# Mutating an antibody Fv against a 4Fe-4S ferredoxin protein

The target is a 4Fe-4S ferredoxin iron-sulfur binding domain-containing protein from Desulfotomaculum nigrificans.

Target sequence: MSKFILFQDEKKCISCRSCQVQCKVNKGLGVGPKPNQIIEVGPVEVNGRLKANYVFLSCFHCDNPWCIAACPNGAIQKREEDGVIFIDQDRCAGCKSCIMACPWSAPQWDARKGKAVKCDLCKDRIDAGLKPACVTACPTNSLRLVRTEDLPDTKRVRFVRELVARGVS

Starting Fv, with heavy (HC) and light (LC) chains each numbered sequentially: VH: QVQLQQSGAELMNPGASVKISCKSTGYTSRIYLIEWVKQRPGHGLEWMGEIVPLLNLRNHNEKFKGKAIFTADASSNTAYMELSSLTSEDSAVYYCARMPTGTYATLAYWGQGTLVTVSA VL: DVLMTQTPLSLPVSLGDQASISCRSSQTVENEYGYNLLEWYLQKPGQSPKLLIYKGSDRASGVPDRVSGSGSGTDFTLKISRVEAEDLGVYYCFQGEDVPFTFGGGTKLEIK

Folding the sequences together gives this model.
């Protein structure tokens, strides 16, 4: 389990997608790959009204990562100190196996470099005492970096159950 | 289709521990939850808790906290439940169950059940 | 904990009769999207439970039209319009909204 996770207060999200843009700018990414995404869920009818929700989805930095298991070159690694999962670009051969293995498709294809890219929790910024680019970009403070120990497991499991039930995979 | 296959029946001494497995086979999503359900002879069904194997996340029914430990090996699609300090109250059939992707059907797929008998 | 009160506890019927089973929860089982996370299961002797109804009224795959669920909020009903031998067993309601998830006490549908 990573030491930190990205938490979204869905009620504050305005679907501006600044988090997507700033993540791409910070990683020098062109058109195509989105290490994080805002996903629209719905609309559904609630008490005679239509309601839509906007869900922030990025890498979960799993304990049992399928992406590591799928990588033939050992390019995807977990940091010992905080559990952050990242792709060593020098070792990546561009086979796309990690993209296919992840249930969320959190690893993304960078066609310009011919390599996979993914959210690494902005580890270089965190190590320097800064916030992730996506968190910094959020105008309503909907998106926050929180310690995993401070978020109840019940809420995390409920989030997963809703994704499974709504067919987000 | 997802199929859940559980380990076989266990005859246990009081005070021992037992570990029950639940393997998912067939077509399956890599993100899923496993629910554990207890049924004592002549009693109804009781939800014990759940695990998300990929993320190693758990919820427990408070009644079973300290009695049941949920673990998983995501690479083999196998979830486990360990029962400790067994007493006659733990003699039951234990089921694992799973929800399908895209529906709000919490326990649509069921294992065959594992009978645990704790001798007096 | 959400208490699920199921009535009757035993329901003797003749084949071809209509059967009706009630489930009442101590609080709403409606989720934030408006779905009633109320499910019905049938358990035959020596078998695992089988899902019949989810979201209060949606039939699971392979469940015949004579089995229907209704209700909302805290009051739910399972109806079988013409009982057949394959319908005999113990019926459980279940709520999947609030942890810990809970079952009703069961209703045994049996021949008179």
């Amino acid at each position: 389990m990573s030491k930190f996770i990205l938490f979204q207060d869905e009620k504050k999200c305005i679907s501006c997608r600044s988090c997507q843009v700033q993540c791409k700018v910070n990683k020098g990414l062109g058109v195509g790959p989105k290490p994080n995404q805002i996903i629209e869920v719905g609309p559904v009818e609630v008490n005679g009204r239509l309601k839509a929700n906007y869900v922030f989805l990025s890498c979960f930095h799993c304990d049992n990562p399928w992406c590591i298991a799928a990588c033939p070159n050992g390019a995807i690694q977990k940091r010992e100190e905080d559990g952050v999962i990242f792709i060593d670009q020098d070792r990546c051969a561009g086979c796309k196996s990690c993209i296919m293995a992840c249930p969320w498709s959190a690893p993304q294809w960078d066609a310009r470099k011919g390599k996979a890219v993914k959210c690494d929790l902005c580890k270089d910024r965190i190590d320097a005492g800064l916030k992730p680019a996506c968190v910094t970009a959020c105008p309503t403070n909907s998106l926050r970096l929180v310690r995993t120990e401070d978020l109840p497991d019940t809420k995390r499991v409920r989030f997963v159950r809703e994704l499974v039930a709504r067919g987000v995979s | 289709q997802v199929q859940l296959q559980q380990s076989g029946a266990e005859l246990m001494n009081p005070g021992a521990s037992v570990k029950i497995s639940c393997k998912s086979t067939g077509y399956t999503s890599r993100i899923y939850l496993i629910e554990w359900v207890k049924q004592r002879p002549g009693h109804g069904l009781e939800w014990m808790g759940e695990i998300v194997p990929l993320l190693n996340l758990r919820n427990h029914n408070e009644k079973f906290k300290g009695k049941a430990i949920f673990t998983a090996d995501a690479s083999s699609n196998t979830a486990y439940m360990e029962l400790s300090s067994l007493t006659s109250e733990d003699s039951a059939v234990y089921y694992c169950a799973r929800m399908p992707t895209g529906t709000y059907a919490t326990l649509a797929y069921w294992g065959q059940g594992t009978l645990v008998t704790v001798s007096a | 904990d959400v208490l699920m009160t199921q009535t009757p506890l035993s329901l003797p019927v003749s084949l071809g009769d209509q059967a009706s089973i009630s489930c009442r929860s101590s609080q709403t089982v409606e989720n934030e999207y408006g779905y009633n996370l109320l499910e019905w299961y049938l358990q035959k002797p020596g078998q695992s439970p089988k899902l019949l109804i989810y979201k209060g009224s949606d039939r699971a795959s392979g469940v015949p039209d004579r089995v229907s669920g209704s209700g909302s909020g805290t009051d739910f009903t399972l109806k079988i319009s013409r009982v057949e031998a394959e319908d005999l067993g113990v019926y459980y309601c279940f709520q999947g909204e609030d942890v810990p998830f809970t079952f009703g006490g069961g209703t045994k549908l049996e021949i008179k």

Every structure and binding outcome here is a computational prediction, not a measurement.

## LC Gly34Asp

LC Gly34Asp yields a binder predicted to grip the target just as firmly as the starting design, our first incumbent. The glycine, in CDR-L1, only grazes target Val46. Aspartate packs against that valine and forms a salt bridge with target Lys51, while HC Leu57 loses touch with target Met1. The charge pair brings no net benefit, perhaps because water competes for both partners, and the glycine stays.

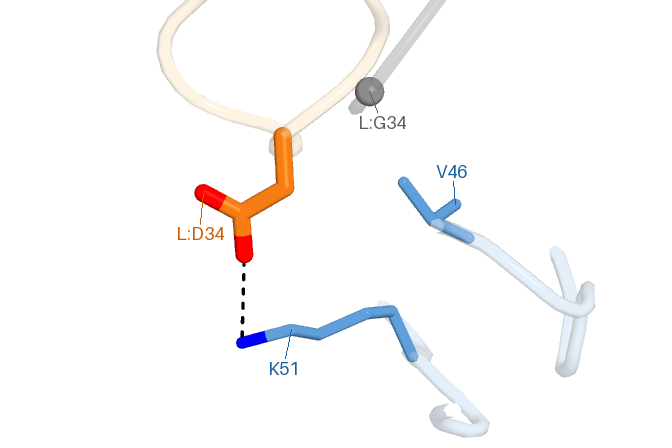
LC Gly34Asp beside target Val46 and Lys51, with the old residue in gray, the new one in orange and the target's residues in blue. Dashes in these pictures mark polar contacts in a single prediction; only those that persist from model to model count as bonds in the text.

## LC Tyr33Trp

Computationally, the LC Tyr33Trp mutant binds comparably to the incumbent. This CDR-L1 tyrosine rests on target Asn53, Glu162 and Arg166, and hydrogen-bonds to the arginine. Tryptophan gives up that bond and the Glu162 contact but reaches target Val41, Val44 and Ala52, while the LC Glu32 backbone bonds to target Lys51. It looks like an even trade, and tyrosine is retained.

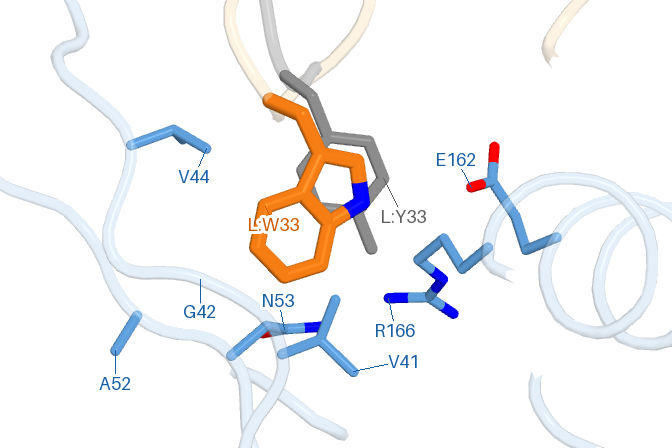
LC Tyr33Trp among target Val41, Val44, Asn53, Glu162 and Arg166.

## LC Tyr35Leu

The LC Tyr35Leu mutant's predicted binding parallels the incumbent's. Tyrosine at this CDR-L1 position brushes target Val44, and leucine brushes target Arg166 instead. The contact between HC Leu57 and target Met1 also lapses. Neither side chain at LC 35 appears to contribute much, and the incumbent stands.

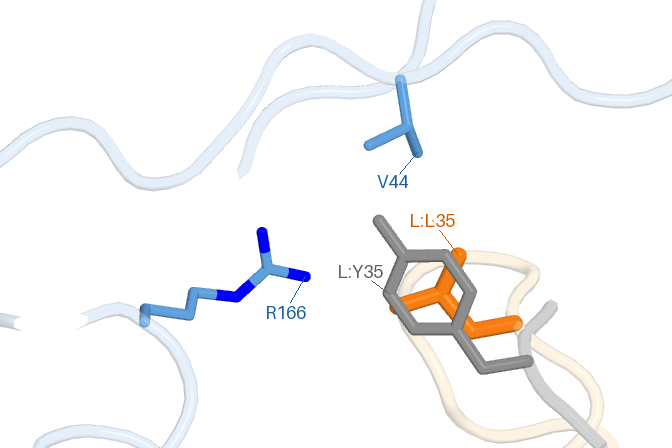
LC Tyr35Leu with target Val44 and Arg166.

## HC Leu57Lys

Modelled in complex with the target, HC Leu57Lys seems a weaker binder than the incumbent. The CDR-H2 leucine lies against target Met1, Arg156 and Val157. Lysine abandons that packing for a salt bridge with target Asp153, and brings its positive charge close to Arg156. HC Asn56 also stops packing on target Asp63. Repulsion and lost nonpolar contact probably outweigh the bridge, so leucine remains.

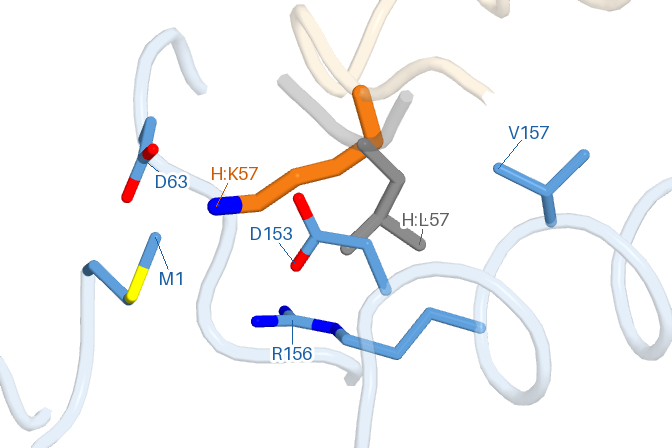
HC Leu57Lys near target Met1, Asp153, Arg156 and Val157.

## HC Leu54Met

HC Leu54Met is expected to bind about as tightly as the incumbent. Also in CDR-H2, this leucine sits on target Cys62 and Pro103 and shares a backbone hydrogen bond with target Asn64. Methionine keeps the packing and extends to target Trp66, but loses the bond. The site seems to accept either hydrophobic side chain, and the replacement is not adopted.

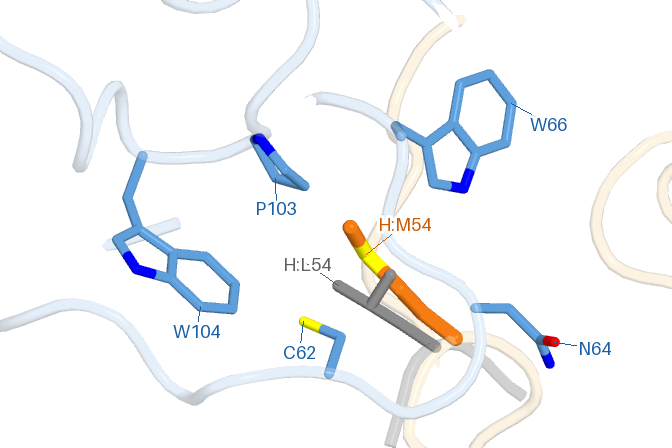
HC Leu54Met with target Cys62, Asn64, Trp66 and Pro103.

## HC Ile31Leu

HC Ile31Leu gives a binder predicted to hold the target more firmly than the incumbent. The CDR-H1 isoleucine contacts target Pro103, Trp104 and Val160. Leucine, branching farther from the backbone, keeps these and adds target Leu163 and Val164. Elsewhere, HC Thr101 settles on target Gly167 and HC Leu57 leaves target Met1. Leucine may fit this nonpolar patch better than isoleucine, though the gain could also come from the shifts around it. This mutant becomes the incumbent.

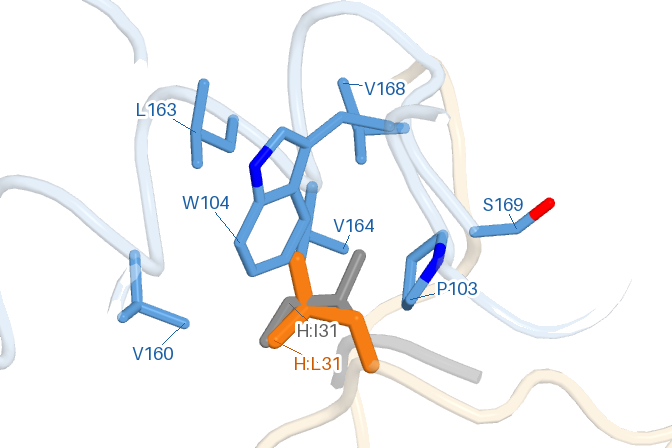
HC Ile31Leu beside target Pro103, Trp104, Val160, Leu163 and Val164.

## HC Leu31Asp

In the model, HC Leu31Asp compares favorably with the new incumbent. Aspartate surrenders all of leucine's packing and only skims target Trp66, so its own contacts do not explain the result. Its neighbor HC Tyr32, however, now packs on target Pro103 and Val164. HC Leu54 also gains a backbone hydrogen bond with target Asp63, while HC Thr101 leaves target Gly167.

A plausible reading is that the loop rearranges, with aspartate turning toward water and the next residue taking over the patch. Covering that surface may matter more than which position does it. HC Asp31 is carried forward.

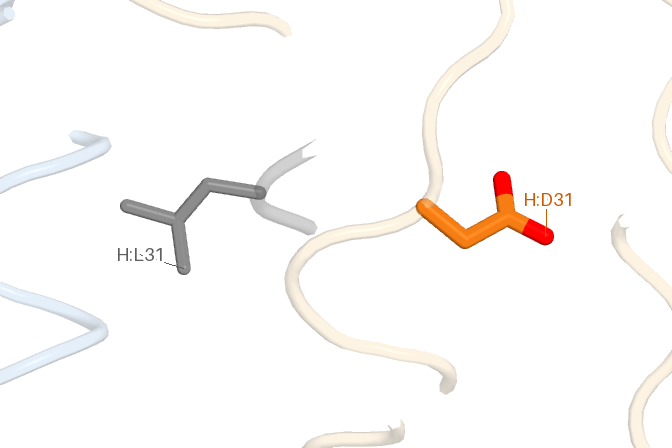
HC Leu31Asp, with the old binder laid onto the new pose and no target residue close enough to draw.

## LC Tyr33Asn

The computed binding of LC Tyr33Asn matches the incumbent's. Here the tyrosine hydrogen-bonds to target Glu10 and Arg166 and packs on target Asn53, Glu162 and Arg166. Asparagine offers just a hydrogen bond to Asn53. HC Leu33 also loses target Val164, and HC Tyr104 loses Arg166. With both a larger and a smaller replacement tolerated, LC Tyr33 seems less important than its contacts suggest. The incumbent is unchanged.

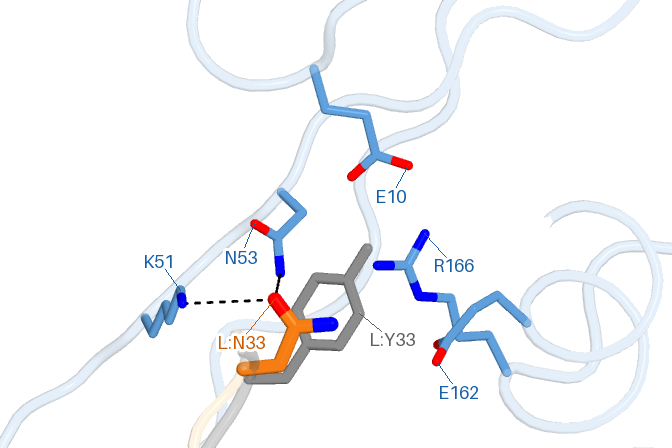
LC Tyr33Asn with target Glu10, Asn53, Glu162 and Arg166.

## LC Glu97Tyr

Modelled on the target, LC Glu97Tyr seems no different from the incumbent as a binder. The CDR-L3 glutamate holds target Arg158 through a salt bridge and a backbone hydrogen bond, whereas tyrosine finds no lasting contact. That pairing is apparently dispensable, although glutamate stays in the design.

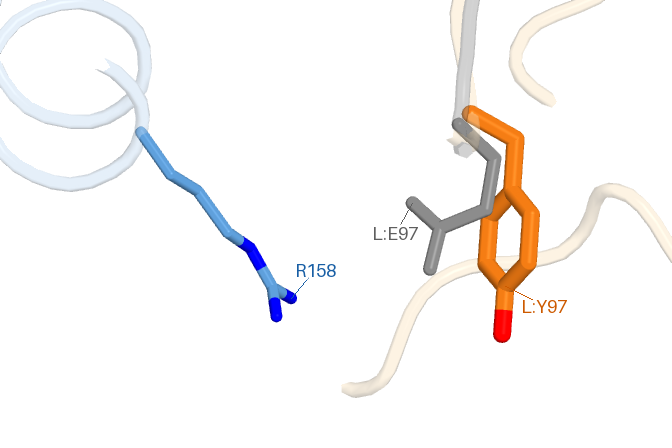
LC Glu97Tyr and target Arg158.

## HC Asn56Gln

HC Asn56Gln is predicted to bind less tightly than the incumbent. Both amides pack against target Asp63 from CDR-H2, so the contacts leave the drop unexplained. Asparagine may better suit the loop's shape, since it adopts tight-turn conformations more readily than glutamine. It is kept.

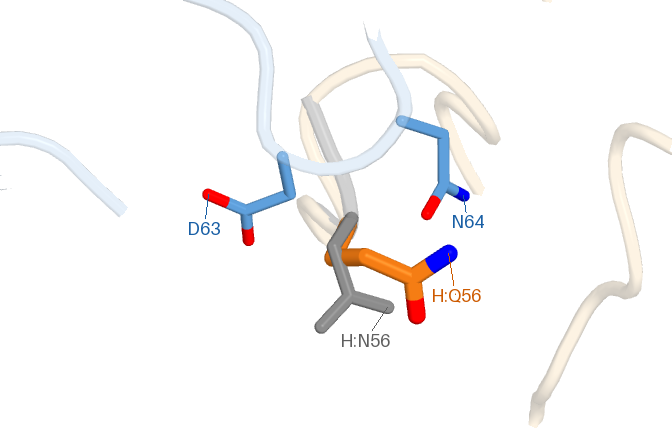
HC Asn56Gln beside target Asp63 and Asn64.

## HC Tyr32Lys

HC Tyr32Lys produces a binder expected to grip the target more firmly than the incumbent. The CDR-H1 tyrosine covers target Pro103, Trp104 and Val164. Lysine preserves this packing and adds hydrogen bonds to the Pro103 backbone and to target Ser169. HC Thr101 moves from target Val164 to Gly167, HC Leu33 loses Val164, and HC Leu54 loses target Trp104.

Lysine probably suits the site because its hydrocarbon stem can lie on the nonpolar patch while its amino tip reaches polar partners. This mutant takes over as the incumbent.

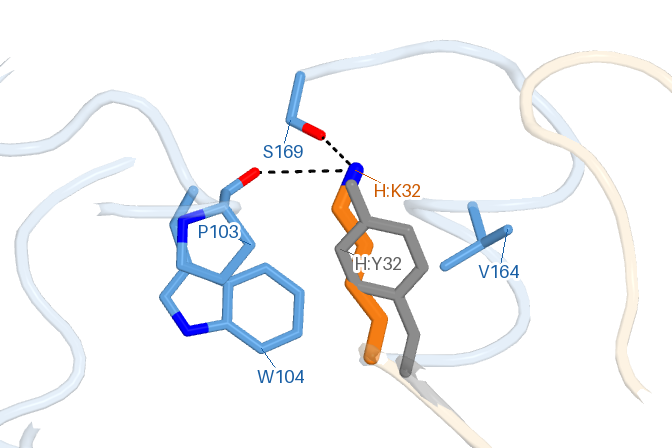
HC Tyr32Lys with target Pro103, Trp104, Val164 and Ser169.

## HC Tyr104Val

Computationally, HC Tyr104Val binds far more weakly than the incumbent. This CDR-H3 tyrosine lies along target Glu162, Ala165 and Arg166 on a helix, and hydrogen-bonds to the glutamate. Valine reaches only Ala165. In addition, LC Glu32 ends up near the like-charged Glu162, and HC Lys32 loses its bond to target Ser169. The large drop suggests that the ring and its hydroxyl anchor this part of the interface, and tyrosine stays.

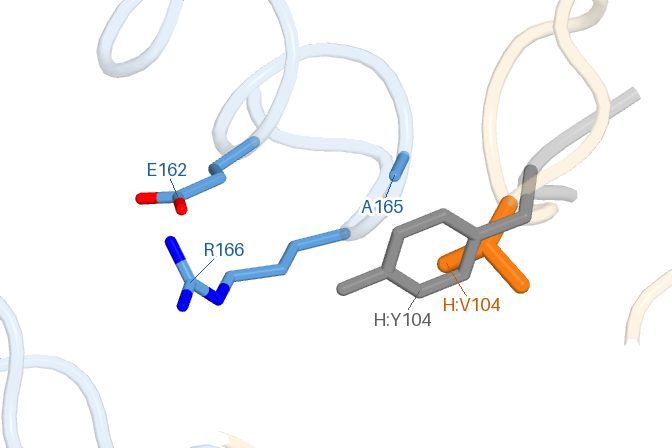
HC Tyr104Val against target Glu162, Ala165 and Arg166.

## HC Met99Glu

The HC Met99Glu mutant underperforms the incumbent in predicted binding. From CDR-H3, methionine packs on target Arg161, Val164 and Ala165. Glutamate keeps the valine and alanine and hydrogen-bonds to the Ala165 backbone, but loses Arg161 instead of forming a salt bridge with it. HC Leu54 regains target Trp104. An unpaired charge against this largely nonpolar surface is probably costly, and methionine remains.

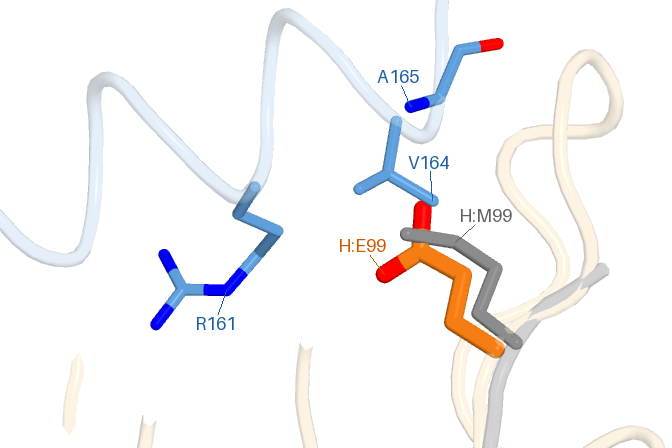
HC Met99Glu with target Arg161, Val164 and Ala165.

## HC Glu35Tyr

In its modelled complex, HC Glu35Tyr appears to be a weaker binder than the incumbent. The glutamate, at the end of CDR-H1, has no persistent target contact. Tyrosine hydrogen-bonds to target Arg161, but HC Asn59 comes off target Val157 and HC Thr101 off target Gly167. The bulky ring may disturb the surrounding loops, or the lost negative charge may have complemented Arg161 from a distance. The replacement is dropped.

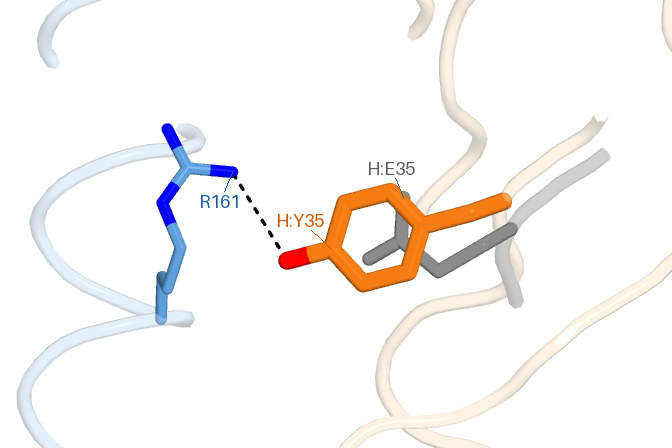
HC Glu35Tyr and target Arg161.

## The design with HC Ile31Asp + Tyr32Lys

The best design overall carries HC Ile31Asp + Tyr32Lys. Its modelled interface is confident, and it is predicted to bind far better than the starting Fv.

Final sequence: VH: QVQLQQSGAELMNPGASVKISCKSTGYTSRDKLIEWVKQRPGHGLEWMGEIVPLLNLRNHNEKFKGKAIFTADASSNTAYMELSSLTSEDSAVYYCARMPTGTYATLAYWGQGTLVTVSA VL: DVLMTQTPLSLPVSLGDQASISCRSSQTVENEYGYNLLEWYLQKPGQSPKLLIYKGSDRASGVPDRVSGSGSGTDFTLKISRVEAEDLGVYYCFQGEDVPFTFGGGTKLEIK

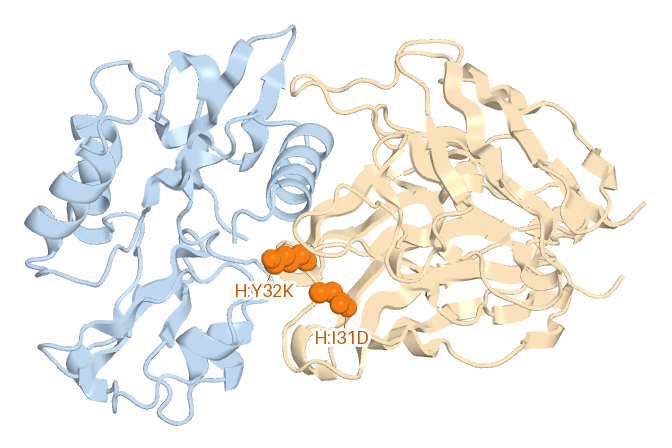
The final complex, with the target in pale blue, the binder in pale orange and the side chains that differ from the start as orange spheres.

## What this target wants

The predictions favor a heavy chain that covers the target's helix around Val157 to Arg166 and the adjacent Pro103 and Trp104. HC 104 needs a large side chain that can both pack and hydrogen-bond, as tyrosine does. HC 99 and HC 57 prefer uncharged, hydrophobic side chains, and HC 54 takes leucine or methionine. With aspartate at HC 31, lysine at HC 32 is favored for combining nonpolar packing with a hydrogen-bonding tip. The salt bridge from HC Glu50 to target Arg161 and the CDR-H3 backbone bonds to target Val164 and Ala165 appear in both the starting and final models, but are not tested directly.

The models argue against shrinking HC Tyr104, lengthening HC Asn56, swapping HC Glu35 for a bulky ring, putting an acid at HC 99 or placing a positive charge beside target Arg156. LC 33, 34, 35 and 97 tolerate the replacements tried, without predicted gain. A new salt bridge or hydrogen bond is not enough in itself here, and looks most useful when the surface beneath it stays covered.